Biochemist: The target is a PadR family transcriptional regulator from Haloarculaceae, possibly just one domain of it. The site spans helices, strands and loops, and our binder is a nanobody.

The target sequence is MGPSDDDDVPRINTELQILKFMSDYDIPLQPRQIFGGMIVKEDVTFSYGTLQNKLSDLVEAGDLDRVKIDRDGSVDVMDDNEGGRANYLITERGKERIEREYP

The starting nanobody is EVQLQASGGGLVQPGGSLRLSCAASGIIVEEYTISWYRQAPGKQREVVATINHAGIIFYQDSVEGRFTISRDMAKNTVYLQMNSLKPEDTAVYFCNARPRGSYDLNYWGQGTQVTVSS

This is the structural model for those sequences.
């Protein structure tokens, strides 16, 4: 009991696991939808808070965009100070990262 | 010219069923990611179900186990079978098609109203 820190560290890159999920569907998704979908489809070992942090990191890296779906259905990048529920959408950069880095 | 025609909405009682159809022209549905979205008054349009080009299916948590997305290649049509309908499923439902490899191309159909009420 109380094993080394290596036992608690994910063996699979959590960012890549999330990005692969987003690449498979290639649609705008809210964080709760991403988390729920990954729990159903995969063996999730990270918290919702970790997911939110990784989504922010992926946006900063340019692998995802924060987007909104407007009333007419258009998908637009959200401003930092914009209210409402954010969706996340994989970019072409993110798709290229998956092709390069995901086995 | 790409066209998506959504149909099959209506008024049903709670616990009822409806089947929505998204008939496509100008694309081959199996080569696209096809999604059903819904939008209630005053709310953002949200994804309900999707099927990607590889046949991998996603459902939003609130509809998992009640809704089924499927494709009919012969009719170039995608369906959403909605069972055990609840008042919170009331919305305008839209189908959407996204081509592979394109971030900024989206094709939307006209909405079809689903109303679940006693």
């Amino acid at each position: 009991m109380g094993p080394s820190d290596d036992d608690d560290v994910p063996r699979i890159n959590t960012e890549l696991q999330i990005l692969k999920f987003m690449s498979d569907y290639d649609i705008p998704l809210q964080p709760r939808q991403i988390f729920g979908g990954m729990i159903v489809k995969e063996d999730v070992t990270f918290s919702y808070g970790t997911l939110q942090n990784k989504l922010s990191d992926l946006v900063e890296a340019g692998d995802l965009d924060r987007v909104k779906i407007d009333r007419d259905g258009s998908v637009d990048v959200m401003d930092d100070n914009e209210g409402g529920r954010a969706n996340y959408l994989i970019t072409e950069r993110g798709k290229e990262r998956i092709e390069r880095e995901y086995p | 010219e790409v066209q998506l025609q959504a149909s099959g909405g209506g008024l049903v009682q709670p616990g009822g069923s409806l089947r929505l159809s998204c008939a496509a022209s100008g694309i081959i549905v199996e080569e696209y990611t096809i999604s059903w979205y819904r939008q209630a008054p005053g709310k953002q349009r949200e994804v309900v179900a999707t099927i990607n080009h590889a046949g991998i299916i996603f459902y939003q948590d609130s509809v998992e186990g009640r809704f089924t997305i499927s494709r009919d290649m012969a009719k170039n049509t995608v369906y959403l079978q909605m069972n055990s309908l609840k008042p919170e499923d009331t919305a305008v439902y839209f189908c959407n098609a996204r081509p592979r490899g394109s971030y900024d191309l989206n094709y939307w159909g006209q909405g079809t109203q689903v109303t679940v009420s006693s």

Structural biologist: Every structure and outcome here is computed, and none is measured. Numbering runs sequentially along each chain, without an antibody scheme. Each design is compared with the parent, the best so far.

Biochemist: What does I57->L in CDR2 do?

Structural biologist: Predicted binding is essentially unchanged, so the parent stays. Either residue hydrogen-bonds to target K41 through its backbone, which needs no particular side chain.

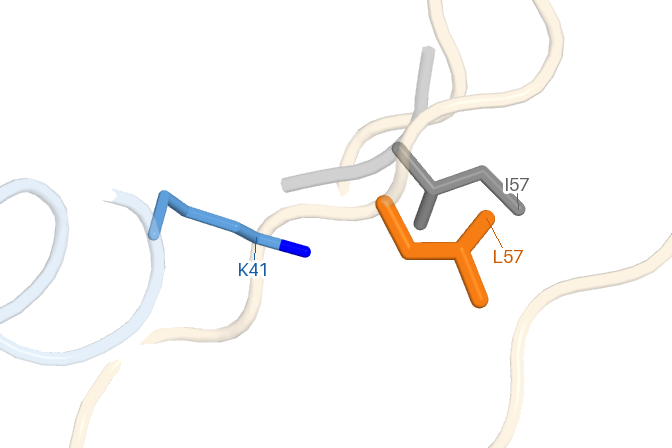
I57->L beside target K41, with the old side chain gray, the new one orange and target residues blue. Dashes in these pictures mark polar contacts in a single prediction; the text follows the consensus of the predictions, so the two can differ.

Biochemist: And T33->Y/S35->V/T50->L, across CDR1 and CDR2?

Structural biologist: That is a predicted loss, and it is dropped. T50 rests against target Y25 and I27, while T33 grazes both and S35 grazes I27. The edited nanobody has no reliable pose. Crowding is plausible, but no single edit can be blamed.

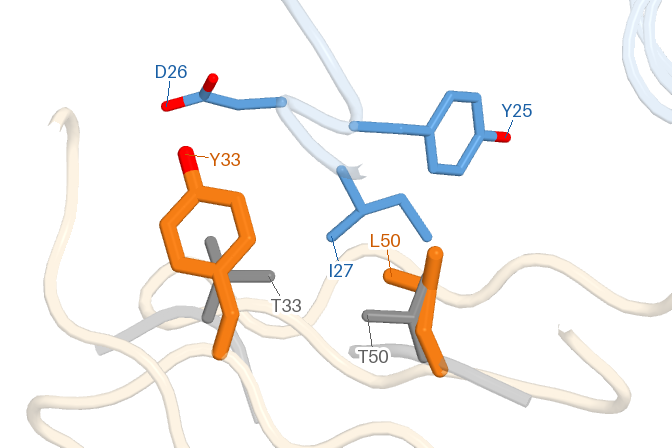
T33->Y/T50->L with target Y25, D26 and I27.

Biochemist: What about T50->F alone?

Structural biologist: It is predicted to bind worse, so we keep threonine. Again the model cannot place the binder confidently. The space against target Y25 and I27 may be too tight for a phenyl ring.

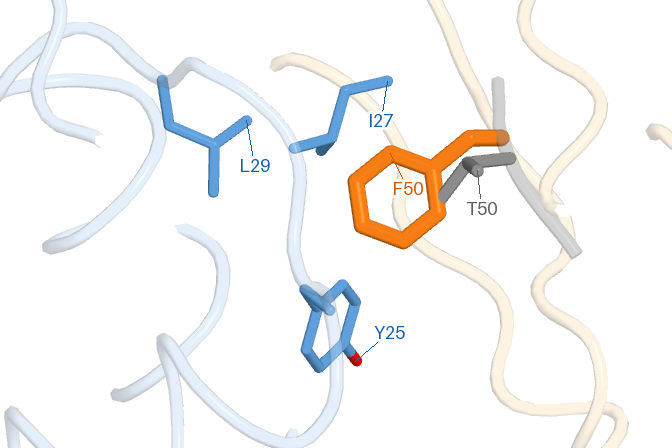
T50->F with target Y25, I27 and L29.

Biochemist: How does T50->P/I57->D fare?

Structural biologist: It is a predicted gain and becomes the parent. Compact proline still sits against target Y25 and I27, and D57 adds a salt bridge with target K41 to its backbone bond. Binder T33 now engages target Y25 and I27, and binder V47 meets target Q33, although binder I56 and Y103 lose contacts. This design alone cannot divide the credit.

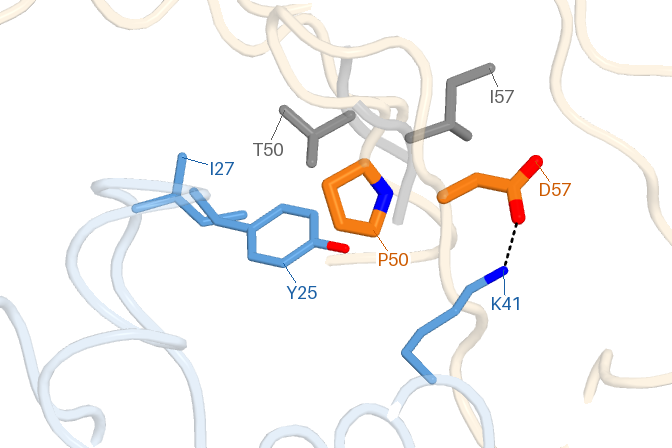
T50->P/I57->D with target Y25, I27 and K41.

Biochemist: And the reversal P50->T?

Structural biologist: It is expected to reduce affinity, so proline stays. Both residues touch target Y25 and I27, but with threonine, binder V47 loses target Q33 while binder Y103 regains target D65 and L89. Proline itself therefore contributes, perhaps by subtly changing how the nanobody sits.

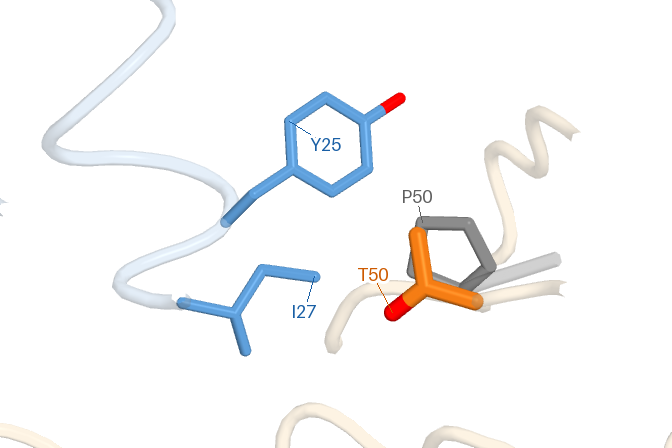
P50->T with target Y25 and I27.

Biochemist: What of P50->T/H53->F/D57->I, all in CDR2?

Structural biologist: This is a poorer predicted binder and is set aside. Position 53 only brushes target D24 with either ring. I57 gives up target K41 for a backbone bond to target Y25, and binder T33 and V47 lose their recently gained contacts. Removing proline could be enough to explain the outcome.

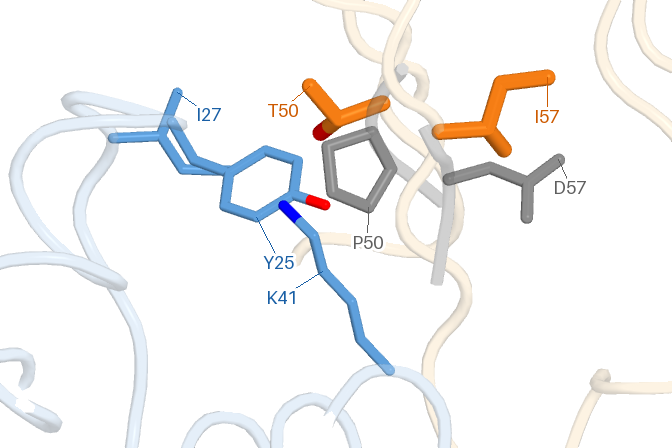
P50->T/D57->I with target Y25, I27 and K41.

Biochemist: Over in CDR3, what does N106->F do?

Structural biologist: It brings a large predicted gain and is carried forward. Asparagine hardly reaches target G73 and V75, whereas phenylalanine lies against target P28, V75 and L89. Covering that nonpolar patch with an aromatic ring is the likely reason. Framework Y37 also gains a hydrogen bond to the backbone of target P28.

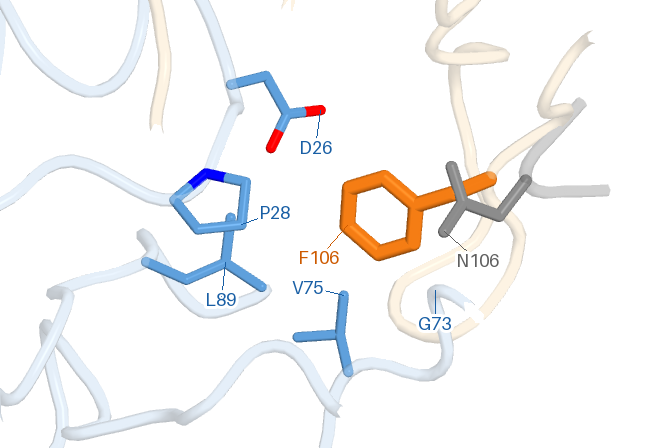
N106->F with target D26, P28, G73, V75 and L89.

Biochemist: And D57->E/R98->L/Y103->R?

Structural biologist: It is far less likely to bind, by the model, so the parent stands. E57 loses the salt bridge with target K41. In CDR3, L98 still touches target D26 but cannot make arginine's salt bridge or its hydrogen bond to that backbone. R103 gains a salt bridge with target D65, which apparently cannot compensate. The edits' separate costs are unknown.

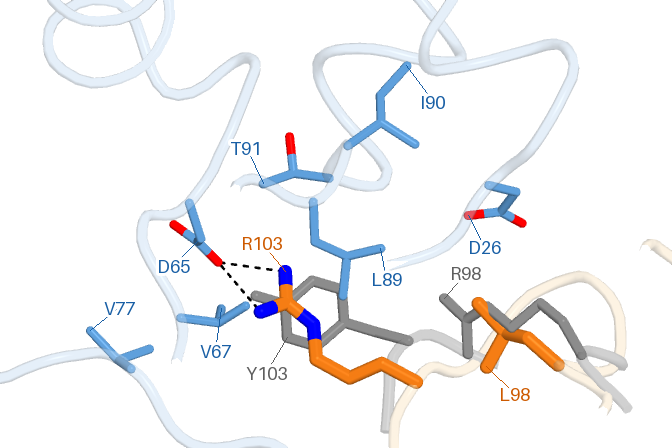
R98->L/Y103->R with target D26, D65, V67, V77, L89, I90 and T91.

Biochemist: How about F58->M/R98->V?

Structural biologist: That pair is predicted to bind much worse and is discarded. In CDR2, M58 covers much the same surface as phenylalanine, including target F21, Y25 and L29. V98 touches only target I27, abandoning D26, and framework Y37 and Q44 lose hydrogen bonds. Both designs lacking R98 suffer, which suggests its grip on D26 matters, though neither isolates it.

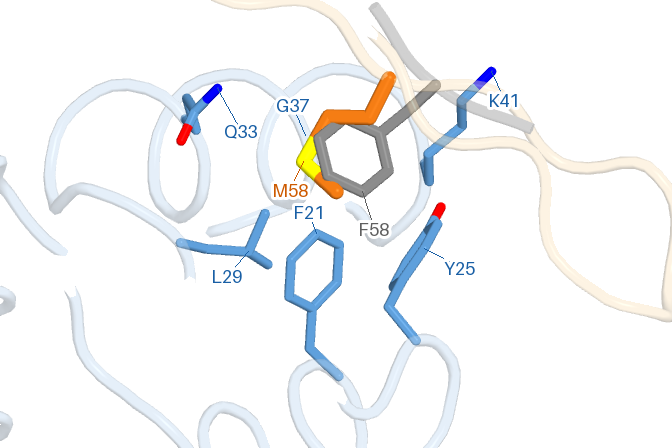
F58->M with target F21, Y25, L29, Q33, G37 and K41.

Biochemist: What happens with N52->I in CDR2?

Structural biologist: It is expected to reduce affinity sharply, so asparagine remains. Isoleucine still touches target Y25 but cannot supply the amide's hydrogen bond to the backbone of target D24. Binder T33 also stops packing against Y25. That polar anchor seems hard to replace with nonpolar contact.

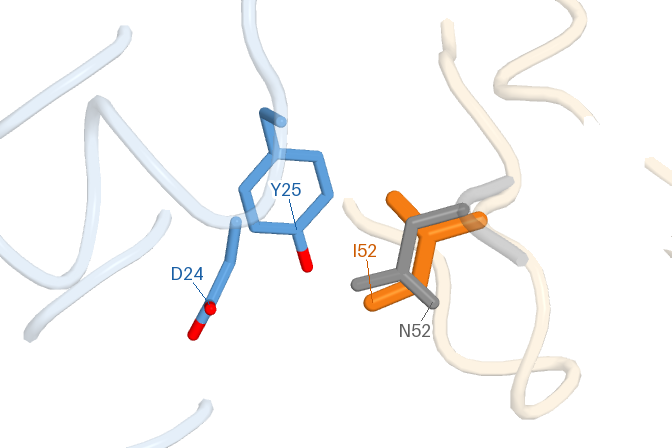
N52->I with target D24 and Y25.

Biochemist: And N96->F in CDR3?

Structural biologist: The prediction hardly moves, and the parent is retained. Asparagine has no consistent contact, while phenylalanine reaches target I27 and P28. However, binder R98 loses its hydrogen bond to the backbone of target D26, and binder F106 loses P28, so gains and losses may cancel.

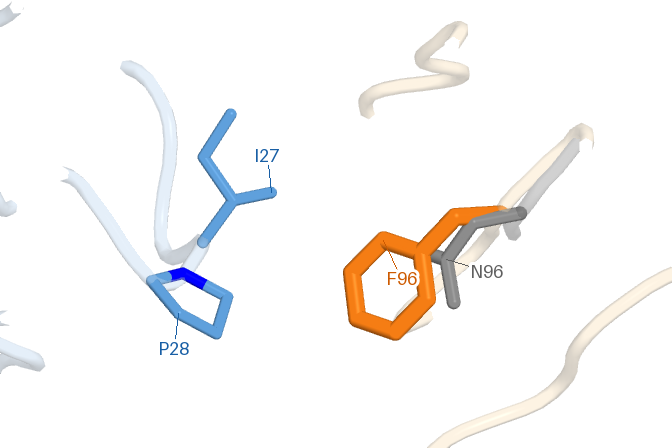
N96->F with target I27 and P28.

Biochemist: What does Y103->G do?

Structural biologist: It is predicted to bind about as well, leaving the parent in place. Tyrosine hydrogen-bonds to target D65 and leans on L89 and T91, whereas glycine merely skims target E92 and K95. Those tyrosine contacts appear to add little overall.

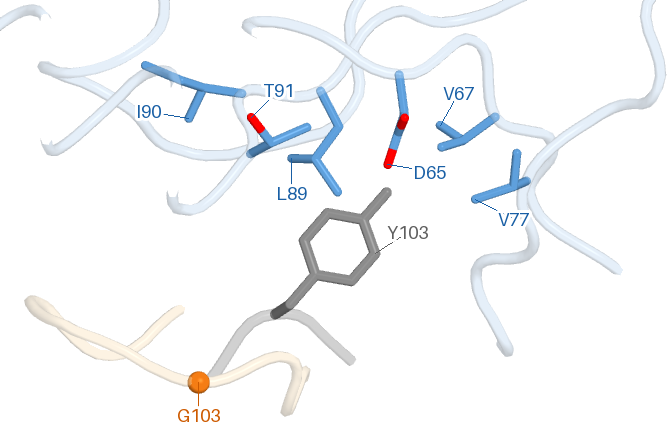
Y103->G with target D65, V67, V77, L89, I90 and T91.

Biochemist: Then I34->M/I56->M/N96->F, one edit in each CDR?

Structural biologist: Together they are expected to enhance affinity, and all enter the parent. Position 34 has no lasting target contact before or after. Position 56 shifts from target K41 to D24, and F96 and binder T33 both meet target I27. R98 keeps its backbone bond this time. Since N96->F alone is neutral, the methionines or the combination may be responsible, but the contacts do not settle it.

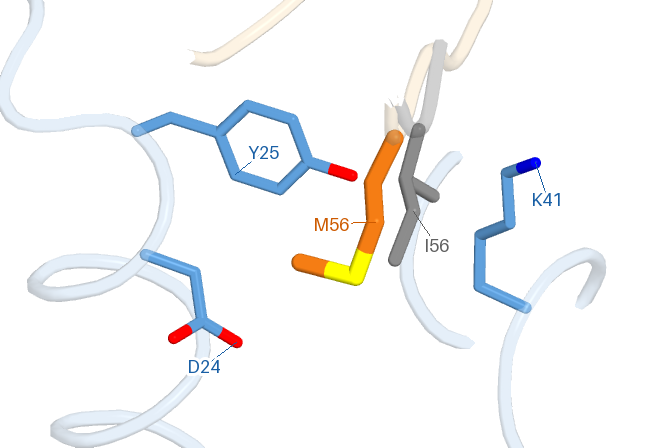
I56->M with target D24, Y25 and K41.

Biochemist: What about T33->I/N52->G/D57->N?

Structural biologist: That is a large predicted loss and goes no further. I33 loses threonine's hydrogen bond to the backbone of target Y25, along with its I27 contact. G52 lets go of target D24 and Y25, and neutral N57 keeps only the backbone bond to target K41. The outcome fits the earlier sensitivity at position 52, though any of these edits could contribute.

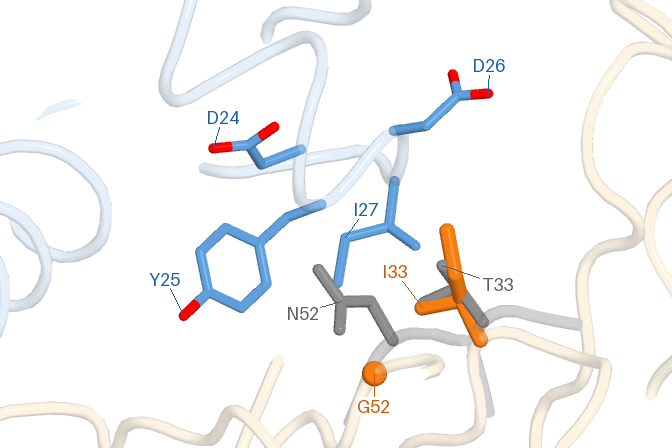
T33->I/N52->G with target D24, Y25, D26 and I27.

Biochemist: And D57->I by itself?

Structural biologist: Predicted affinity stays about level, and we keep aspartate. Isoleucine loses both the salt bridge and the backbone bond to target K41, only grazing it and Y25, while binder M56 gains contact with Y25. The charge pair looks dispensable in this parent, perhaps because water competes for it.

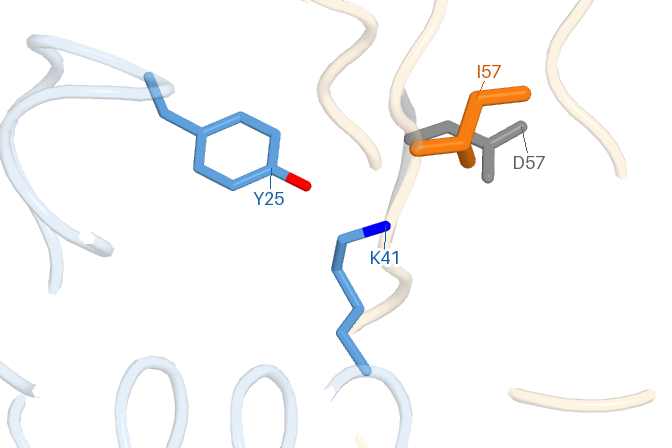
D57->I with target Y25 and K41.

Biochemist: What does M56->R do?

Structural biologist: There is no clear predicted gain or loss, so methionine stays. Arginine replaces simple contact with target D24 by salt bridges to target D24 and E42. The cost of stripping water from those charges may offset their attraction.

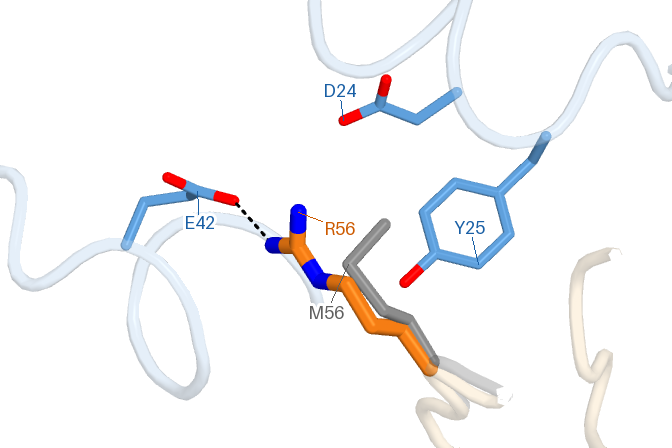
M56->R with target D24, Y25 and E42.

Biochemist: Which design is best overall?

Structural biologist: The one carrying I34->M/T50->P/I56->M/I57->D/N96->F/N106->F. It is predicted to bind far better than the start, with a confidently modelled interface.

Its sequence is EVQLQASGGGLVQPGGSLRLSCAASGIIVEEYTMSWYRQAPGKQREVVAPINHAGMDFYQDSVEGRFTISRDMAKNTVYLQMNSLKPEDTAVYFCFARPRGSYDLFYWGQGTQVTVSS

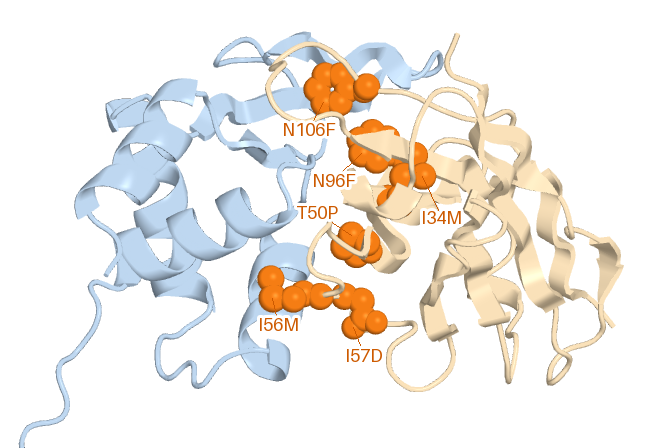
The whole final complex, with the target pale blue, the binder pale orange and side chains that differ from the start as orange spheres.

Biochemist: So what does this target want from a binder?

Structural biologist: The predictions favor an aromatic ring at binder position 106, by target V75 and L89, and a compact proline at 50, against target Y25 and I27. They also favor hydrogen bonds to the target backbone from D24 to D26. Binder N52 has the clearest support there, while T33 and R98, which also pairs with D26's charge, are only changed alongside other edits. Binder F58 covers target F21, Y25 and L29, and framework Y37, Q44, R45 and W108 surround target I69, though their individual worth is untested.

Binder positions 56, 57 and 103 look tolerant, and salt bridges there bring no clear predicted benefit of their own. The model argues against bulk at 50, and against trading the polar side chain at 52, or probably 98, for a nonpolar one.